# A nanobody against a DUF3788 family protein: review of the interface

The nanobody covers an acidic surface of its target, a DUF3788 family protein from Bacteroidota. Glutamate-rich helices carry an exposed tyrosine, with a phenylalanine-bearing loop and a strand nearby.

Target sequence: MEPIVLTDPNVQPTEELIFSIIGENSVYWEQLIEYVYENHFDITEEWRFYNDGKSWLYRALRKKKTLYWAGIIKDTFRISFWFGDKAEPVIEASILPENMKEQFRNAKRYAHSRAVSIEVRSPEDFENVVKLLELKVKLK

Starting nanobody: QLQLVESGGGLVQAGGSMRLSCAASGTTDLRLVGWHRQAPGKQRELVAKIFNGRITYDDSVKGRFTISRDNTKNTVYLQMNSLKVEDTAVYYCAALPYGPRSQPYWGQGTQVTVSS

Backbone model:
Amino acid sequence: MEPIVLTDPNVQPTEELIFSIIGENSVYWEQLIEYVYENHFDITEEWRFYNDGKSWLYRALRKKKTLYWAGIIKDTFRISFWFGDKAEPVIEASILPENMKEQFRNAKRYAHSRAVSIEVRSPEDFENVVKLLELKVKLK
Amino acid sequence: QLQLVESGGGLVQAGGSMRLSCAASGTTDLRLVGWHRQAPGKQRELVAKIFNGRITYDDSVKGRFTISRDNTKNTVYLQMNSLKVEDTAVYYCAALPYGPRSQPYWGQGTQVTVSS
């Protein structure tokens, strides 16, 4: 798994900096921001430095609930959604690709949650991010 | 703190024109600016937006409404032509700033009433 590259807690991430790293995949970053604005007005987004990973993550929240985290990696970004075990029937019945359902099934539990992650490199990857976001907002 | 103030609303006859203005103060580094509207008993809906120079319109207003931005005045406009009774709503300006935290900011709204 590619490492997160924003590791200096004294350097606040900016969109100029992240676009210089993720290059042409910045189009998907912008599409995600636009999608959230248009479809989920109550979501807030923020950069936060996490001491356990020694890295900056961009997270989306609704009220006090984190919906996803995004980390900057070489040439793109990775988005992670965490689900509890109660989500398994909804994930299995969903329109997510089979390989993503397998990712959830086989994911290591941390506390009571498992992650589904996407490195966003294509329009199909972005479509799957949207599917995961809509599952996450539905499950509350 | 970003503040948005709408003006220009009022009463207009069907087929008429009206221009709304939204003055932005505080930060001027905005990744997205837009106009939304809320008709009585309905949900607030997007009318038009500008995101990184790209303009998008709701299908119901295409060809009749024009969104524009004057960076020297920090003002966003909505030119509304060929107005219909169904355009009657409270119109809200919205913006999404750049920065370490991002959330939509809204103006107070301005009433547009289109009479037949």

Numbering runs sequentially along each chain, not by an antibody scheme. All structures and binding outcomes here are computed rather than measured.

At the start, the binder's Leu32, His36, Ala94 and Pro104 surround target Tyr37. In CDR2, binder Lys49 and Arg54 form salt bridges to helical glutamates, while CDR3 hydrogen-bonds backbone to backbone with the target strand at Glu45 and Trp47. Each step makes a swap in the binder and is judged against the best design so far.

## The pocket around target Tyr37

As for Ala94Trp, the first step, the binder ends up with far worse predicted binding. Ala94, in CDR3, sits against target Tyr37, and with tryptophan there the complex has no reliable modelled arrangement. The indole may be too large for a space that suits a methyl group.

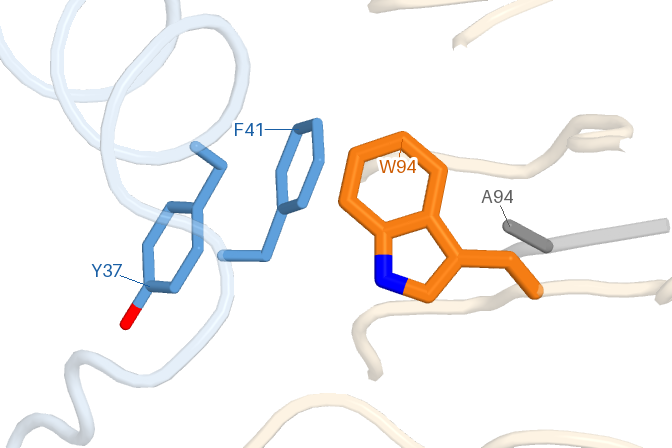
Ala94Trp near target Tyr37 and Phe41, with the old side chain gray, the new one orange and target residues blue. Only one of the repeated predictions is pictured each time, with dashes for its possible hydrogen bonds; only those that persist from model to model count as bonds in the text.

What Leu32Tyr does to predicted binding is reduce it sharply. Leu32, in CDR1, also rests on target Tyr37, and this variant likewise cannot be placed with confidence. Crowding by the larger, rigid ring is a plausible cause.

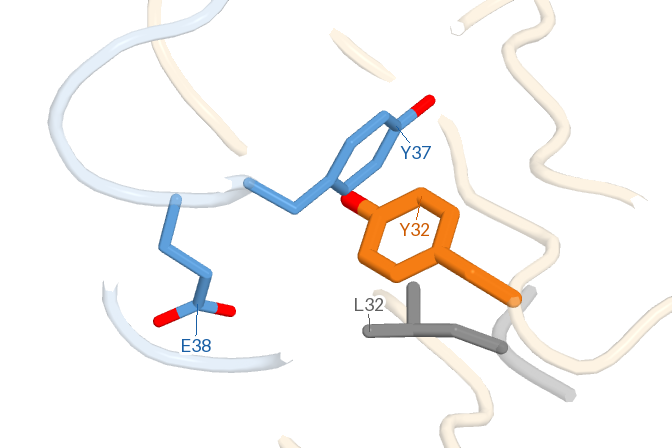
Leu32Tyr beside target Tyr37 and Glu38.

## The backbone pairing at target Glu45

Ser102Thr likely makes the nanobody a tighter binder, according to the prediction. Either residue at this CDR3 position makes a backbone hydrogen bond with target Glu45, but with threonine the neighboring binder Gln103 gains a hydrogen bond to target Thr44. Threonine keeps the hydroxyl and adds a branch that favors an extended backbone, which may steady the pairing. The swap is carried forward.

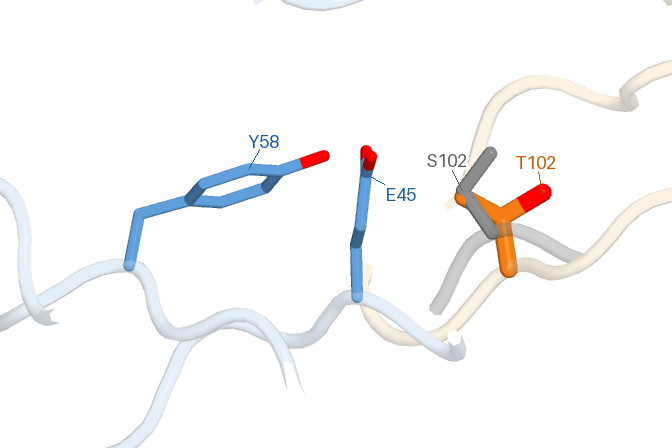
Ser102Thr with target Glu45 and Tyr58.

## CDR1 against the helical face

Should the binder carry Leu32Ala, its computed affinity falls steeply. Alanine still touches target Tyr37, and the binder's Gly34, Lys49 and Ala94 gain contacts with that residue. However, binder His36 loses its hydrogen bond to the same tyrosine, and binder Phe51 and Tyr98 come away from target Glu30 and Glu15, respectively. The smaller side chain seems to let the interface settle into a poorer fit.

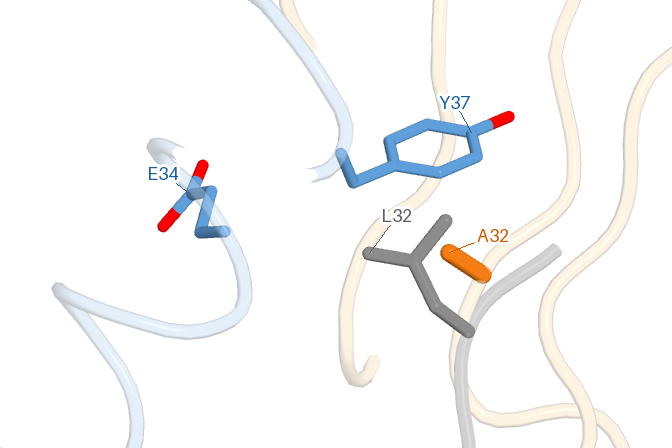
Leu32Ala next to target Glu34 and Tyr37.

As for Leu32Asn, modelled binding ends up much worse. Asparagine is close to leucine in size but polar, and it keeps no consistent contact with the target. Among other rearrangements, binder Phe51 shifts from target Glu30 and Ile33 onto target Tyr37. Position 32 appears to need hydrophobic character as well as suitable size, and leucine stays.

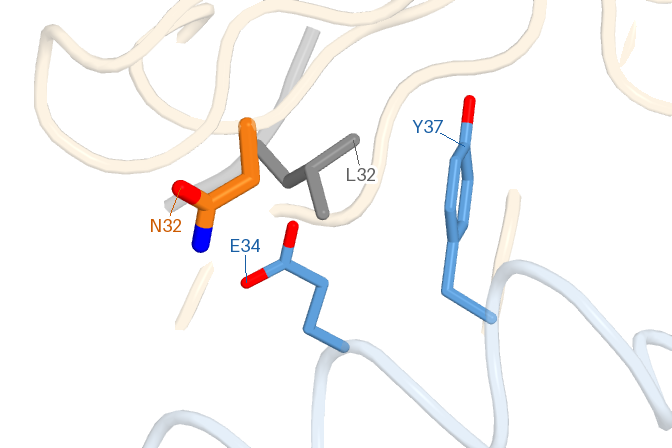
Leu32Asn with target Glu34 and Tyr37.

## CDR3 along the target strand

What Thr102Lys does to predicted binding is weaken it greatly. The backbone bond to target Glu45 survives, but the lysine forms no salt bridge, and binder Gln103 loses its hydrogen bond to target Thr44. Even on this acidic surface, a long, positive side chain apparently supports the pairing less well than a compact one with a hydroxyl.

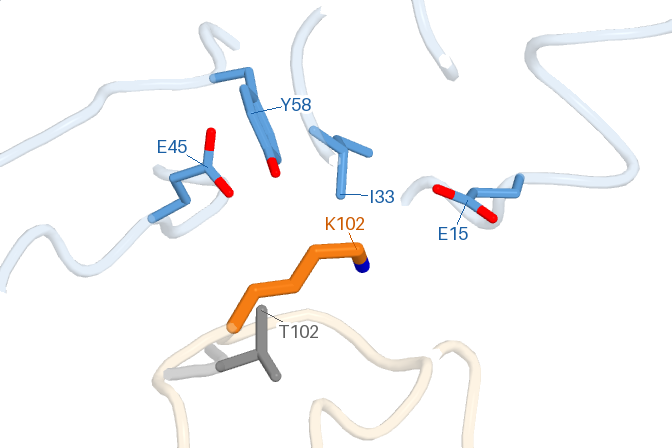
Thr102Lys among target Glu15, Ile33, Glu45 and Tyr58.

Should the binder carry Arg101Gly, its affinity is expected to drop a long way. Arginine lies against target Glu46, where its positive charge suits the acid, whereas glycine only grazes the strand. Flanking hydrogen bonds also disappear, from the binder's Pro100 backbone to target Trp47 and from binder Gln103 to target Thr44. Glycine's flexibility probably loosens the whole segment.

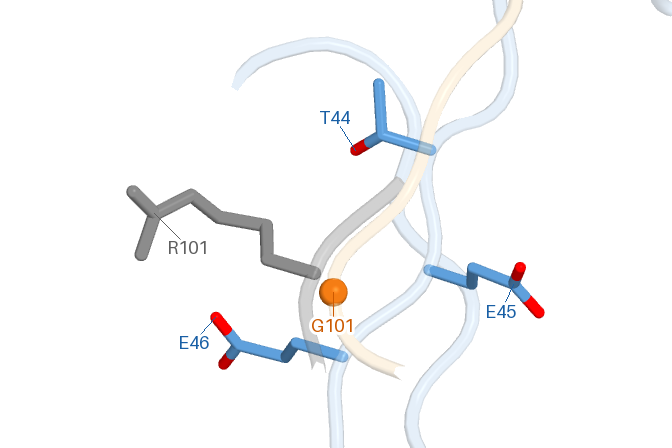
Arg101Gly opposite target Thr44, Glu45 and Glu46.

As for Gln103Asp, the binder ends up far weaker in the prediction. Glutamine both touches and hydrogen-bonds to target Thr44, while the aspartate variant gives no dependable placement. A shorter reach and a negative charge near the strand's glutamates could both contribute. The best design so far still carries only Ser102Thr.

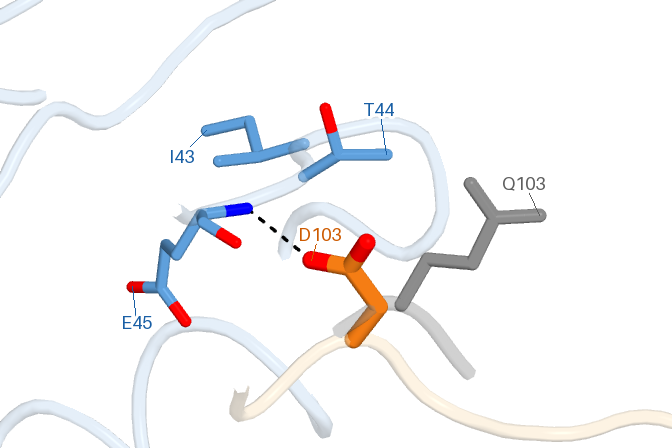
Gln103Asp alongside target Ile43, Thr44 and Glu45.

## CDR3 between the aromatic patch and the strand

Pro104Ile is predicted to make the nanobody a tighter binder. Proline contacts target Tyr37, and isoleucine reaches both that ring and target Phe41. Binder Arg44, in the framework, now also meets the phenylalanine, while the tyrosine gains packing from binder Lys49 and a hydrogen bond with the binder's Gly34 backbone. The larger aliphatic side chain plausibly fills out this aromatic patch, and the swap joins Ser102Thr.

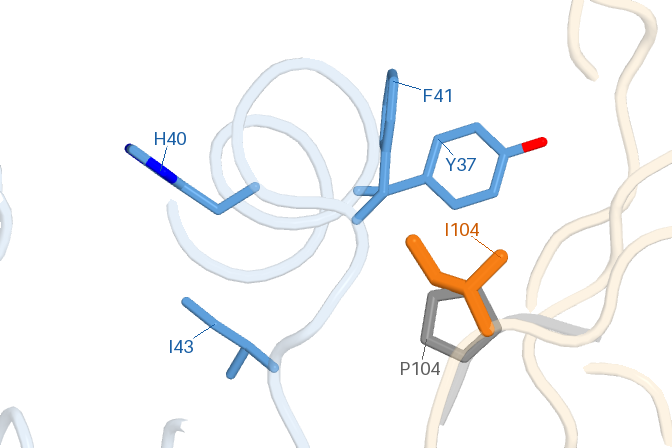
Pro104Ile with target Tyr37, His40, Phe41 and Ile43.

Should the binder carry Thr102Val, its modelled affinity falls sharply. Valine keeps the backbone bond to target Glu45 and adds packing there, but binder Arg31 loses its salt bridge to that glutamate. Binder Gly34 and His36 also lose contacts with target Tyr37 and Phe41, respectively, although binder Leu96 gains one with the tyrosine. Valine has nearly threonine's shape, so the missing hydroxyl is the likely cause, though no bond from that group to the target is evident.

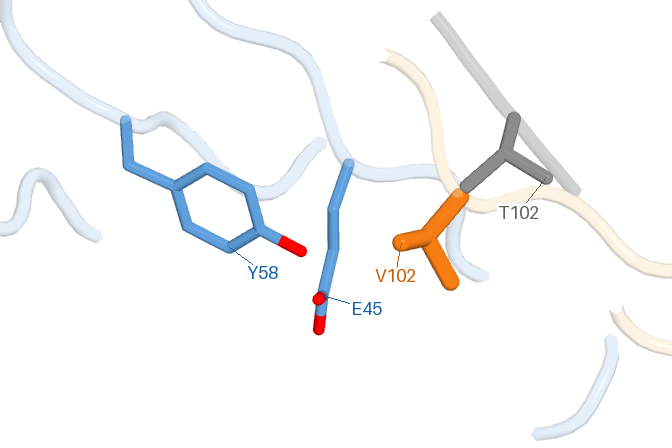
Thr102Val beside target Glu45 and Tyr58.

## CDR1 over target Glu15 and Tyr37

As for Arg31Ser, the binder is predicted to bind about as well as before. Arginine forms salt bridges with target Glu15 and Glu45 and leans on target Ile33, while serine holds no lasting contact. New interactions may compensate: binder Asn52 hydrogen-bonds to target Glu15, binder Arg54 pairs with target Glu30, and the binder's Ala94 backbone bonds to target Tyr37. Arginine is retained.

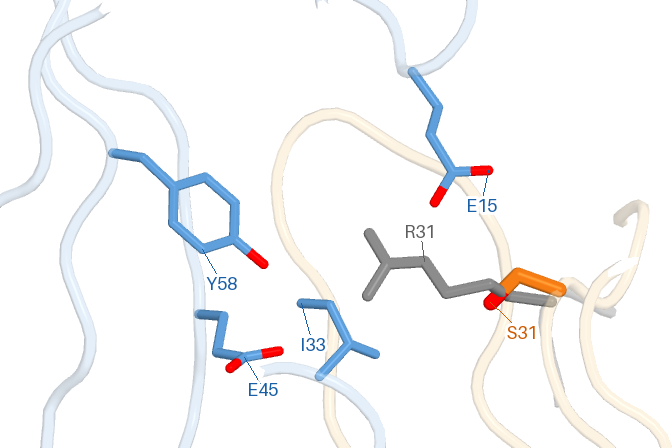
Arg31Ser near target Glu15, Ile33, Glu45 and Tyr58.

What Leu32Ile does to computed binding is improve it. Isoleucine meets target Tyr37 as leucine does, and binder Leu96 joins the packing on that ring, while the hydrogen bond from binder Gly34 is lost. With size and hydrophobicity preserved, moving the branch nearer the backbone presumably refines the fit. The best design so far takes on this swap.

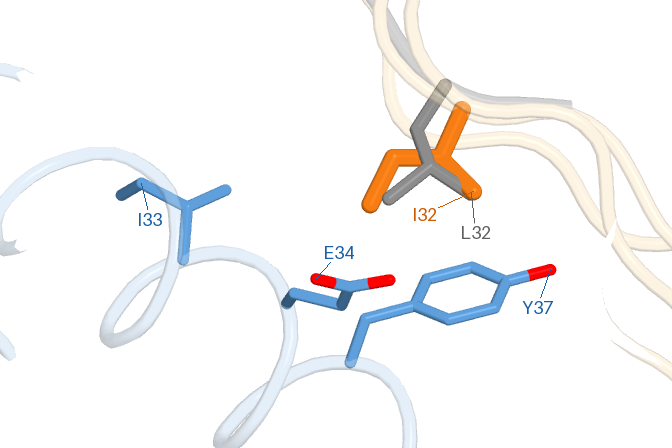
Leu32Ile against target Ile33, Glu34 and Tyr37.

## The acidic patch at target Glu15 and Glu30

Tyr98Asp likely leaves the binder neither tighter nor looser, by the prediction. This CDR3 tyrosine rests against target Glu15, and aspartate puts a negative charge close to the same acid. Like charges should repel, so these contacts do not explain the tolerance. Gains elsewhere, between binder Arg31 and target Glu15 and between the binder's Ala94 backbone and target Tyr37, may offset the cost. Tyrosine stays.

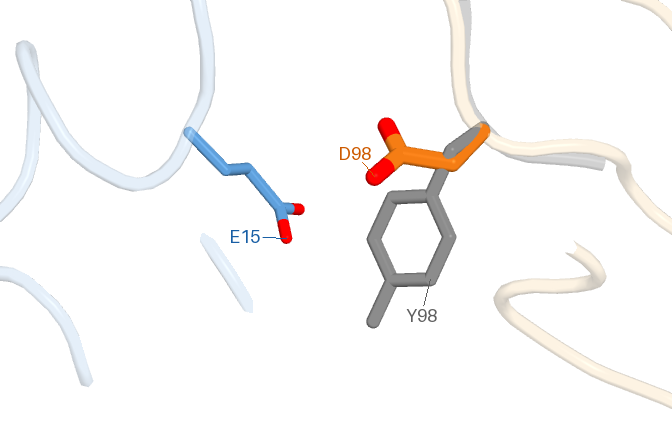
Tyr98Asp next to target Glu15.

Should the binder carry Asn52Arg, its predicted affinity holds steady. In CDR2, a hydrogen bond to target Glu30 gives way to salt bridges with target Glu15 and Glu30. The charges are complementary, but the cost of shedding water and ordering a long side chain may cancel the benefit. The swap is not kept.

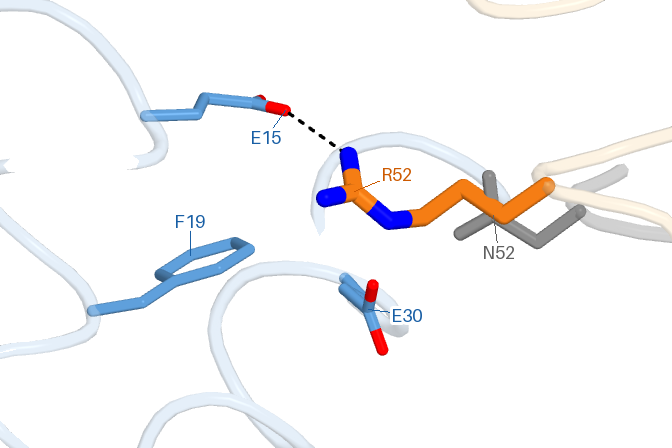
Asn52Arg with target Glu15, Phe19 and Glu30.

## The end of CDR1 beside target Tyr37

As for Gly34Pro, computed binding ends up far worse. The binder's glycine only brushes target Tyr37, whereas proline sits directly against it. Meanwhile binder Arg44, Leu46 and Lys49 lose their packing with target Phe41, Glu38 and Tyr37, respectively. Proline may distort the backbone or hold the target away from these residues, and glycine is retained.

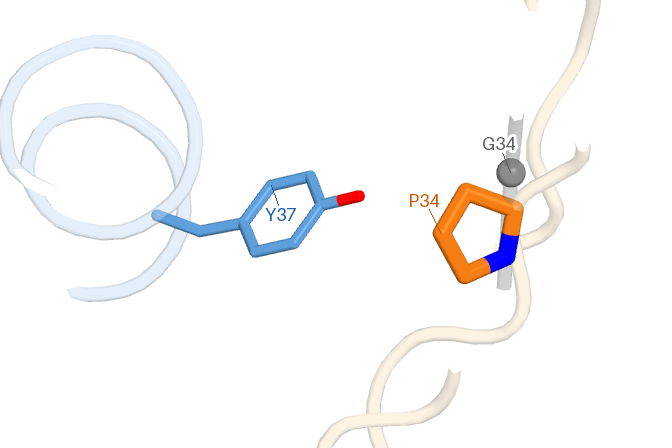
Gly34Pro beside target Tyr37.

## The interface as a whole

The best design overall is Leu32Ile+Ser102Thr+Pro104Ile. It is predicted to bind far better than the starting nanobody, and its interface is modelled with confidence.

Final nanobody: QLQLVESGGGLVQAGGSMRLSCAASGTTDLRIVGWHRQAPGKQRELVAKIFNGRITYDDSVKGRFTISRDNTKNTVYLQMNSLKVEDTAVYYCAALPYGPRTQIYWGQGTQVTVSS

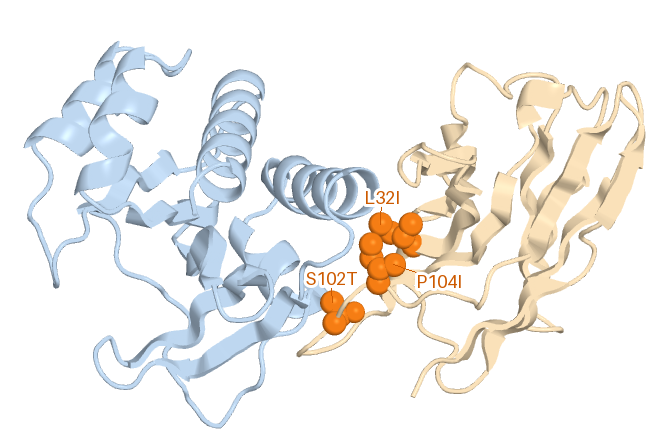
The final complex, with the target pale blue, the binder pale orange and the side chains of Leu32Ile+Ser102Thr+Pro104Ile as orange spheres.

The predictions favor close aliphatic packing around target Tyr37 and Phe41, with isoleucine at binder positions 32 and 104. They favor keeping the binder's small Gly34 and Ala94 over proline and tryptophan, respectively, and they disfavor tyrosine, alanine and asparagine at 32.

Along the target strand, they favor intact backbone pairing, supported by binder Arg101, a small hydroxyl-bearing residue at 102 (preferably threonine) and Gln103 reaching target Thr44. Glycine at 101, lysine or valine at 102, and aspartate at 103 are the swaps to avoid.

Binder positions 31, 52 and 98 each tolerate the one change of charge tried, while the salt bridges from binder Lys49 and Arg54 remain untested by any swap. Acidic as this surface is, the predicted gains come from modest changes of shape at the aromatic patch and the strand, and none comes from added positive charge.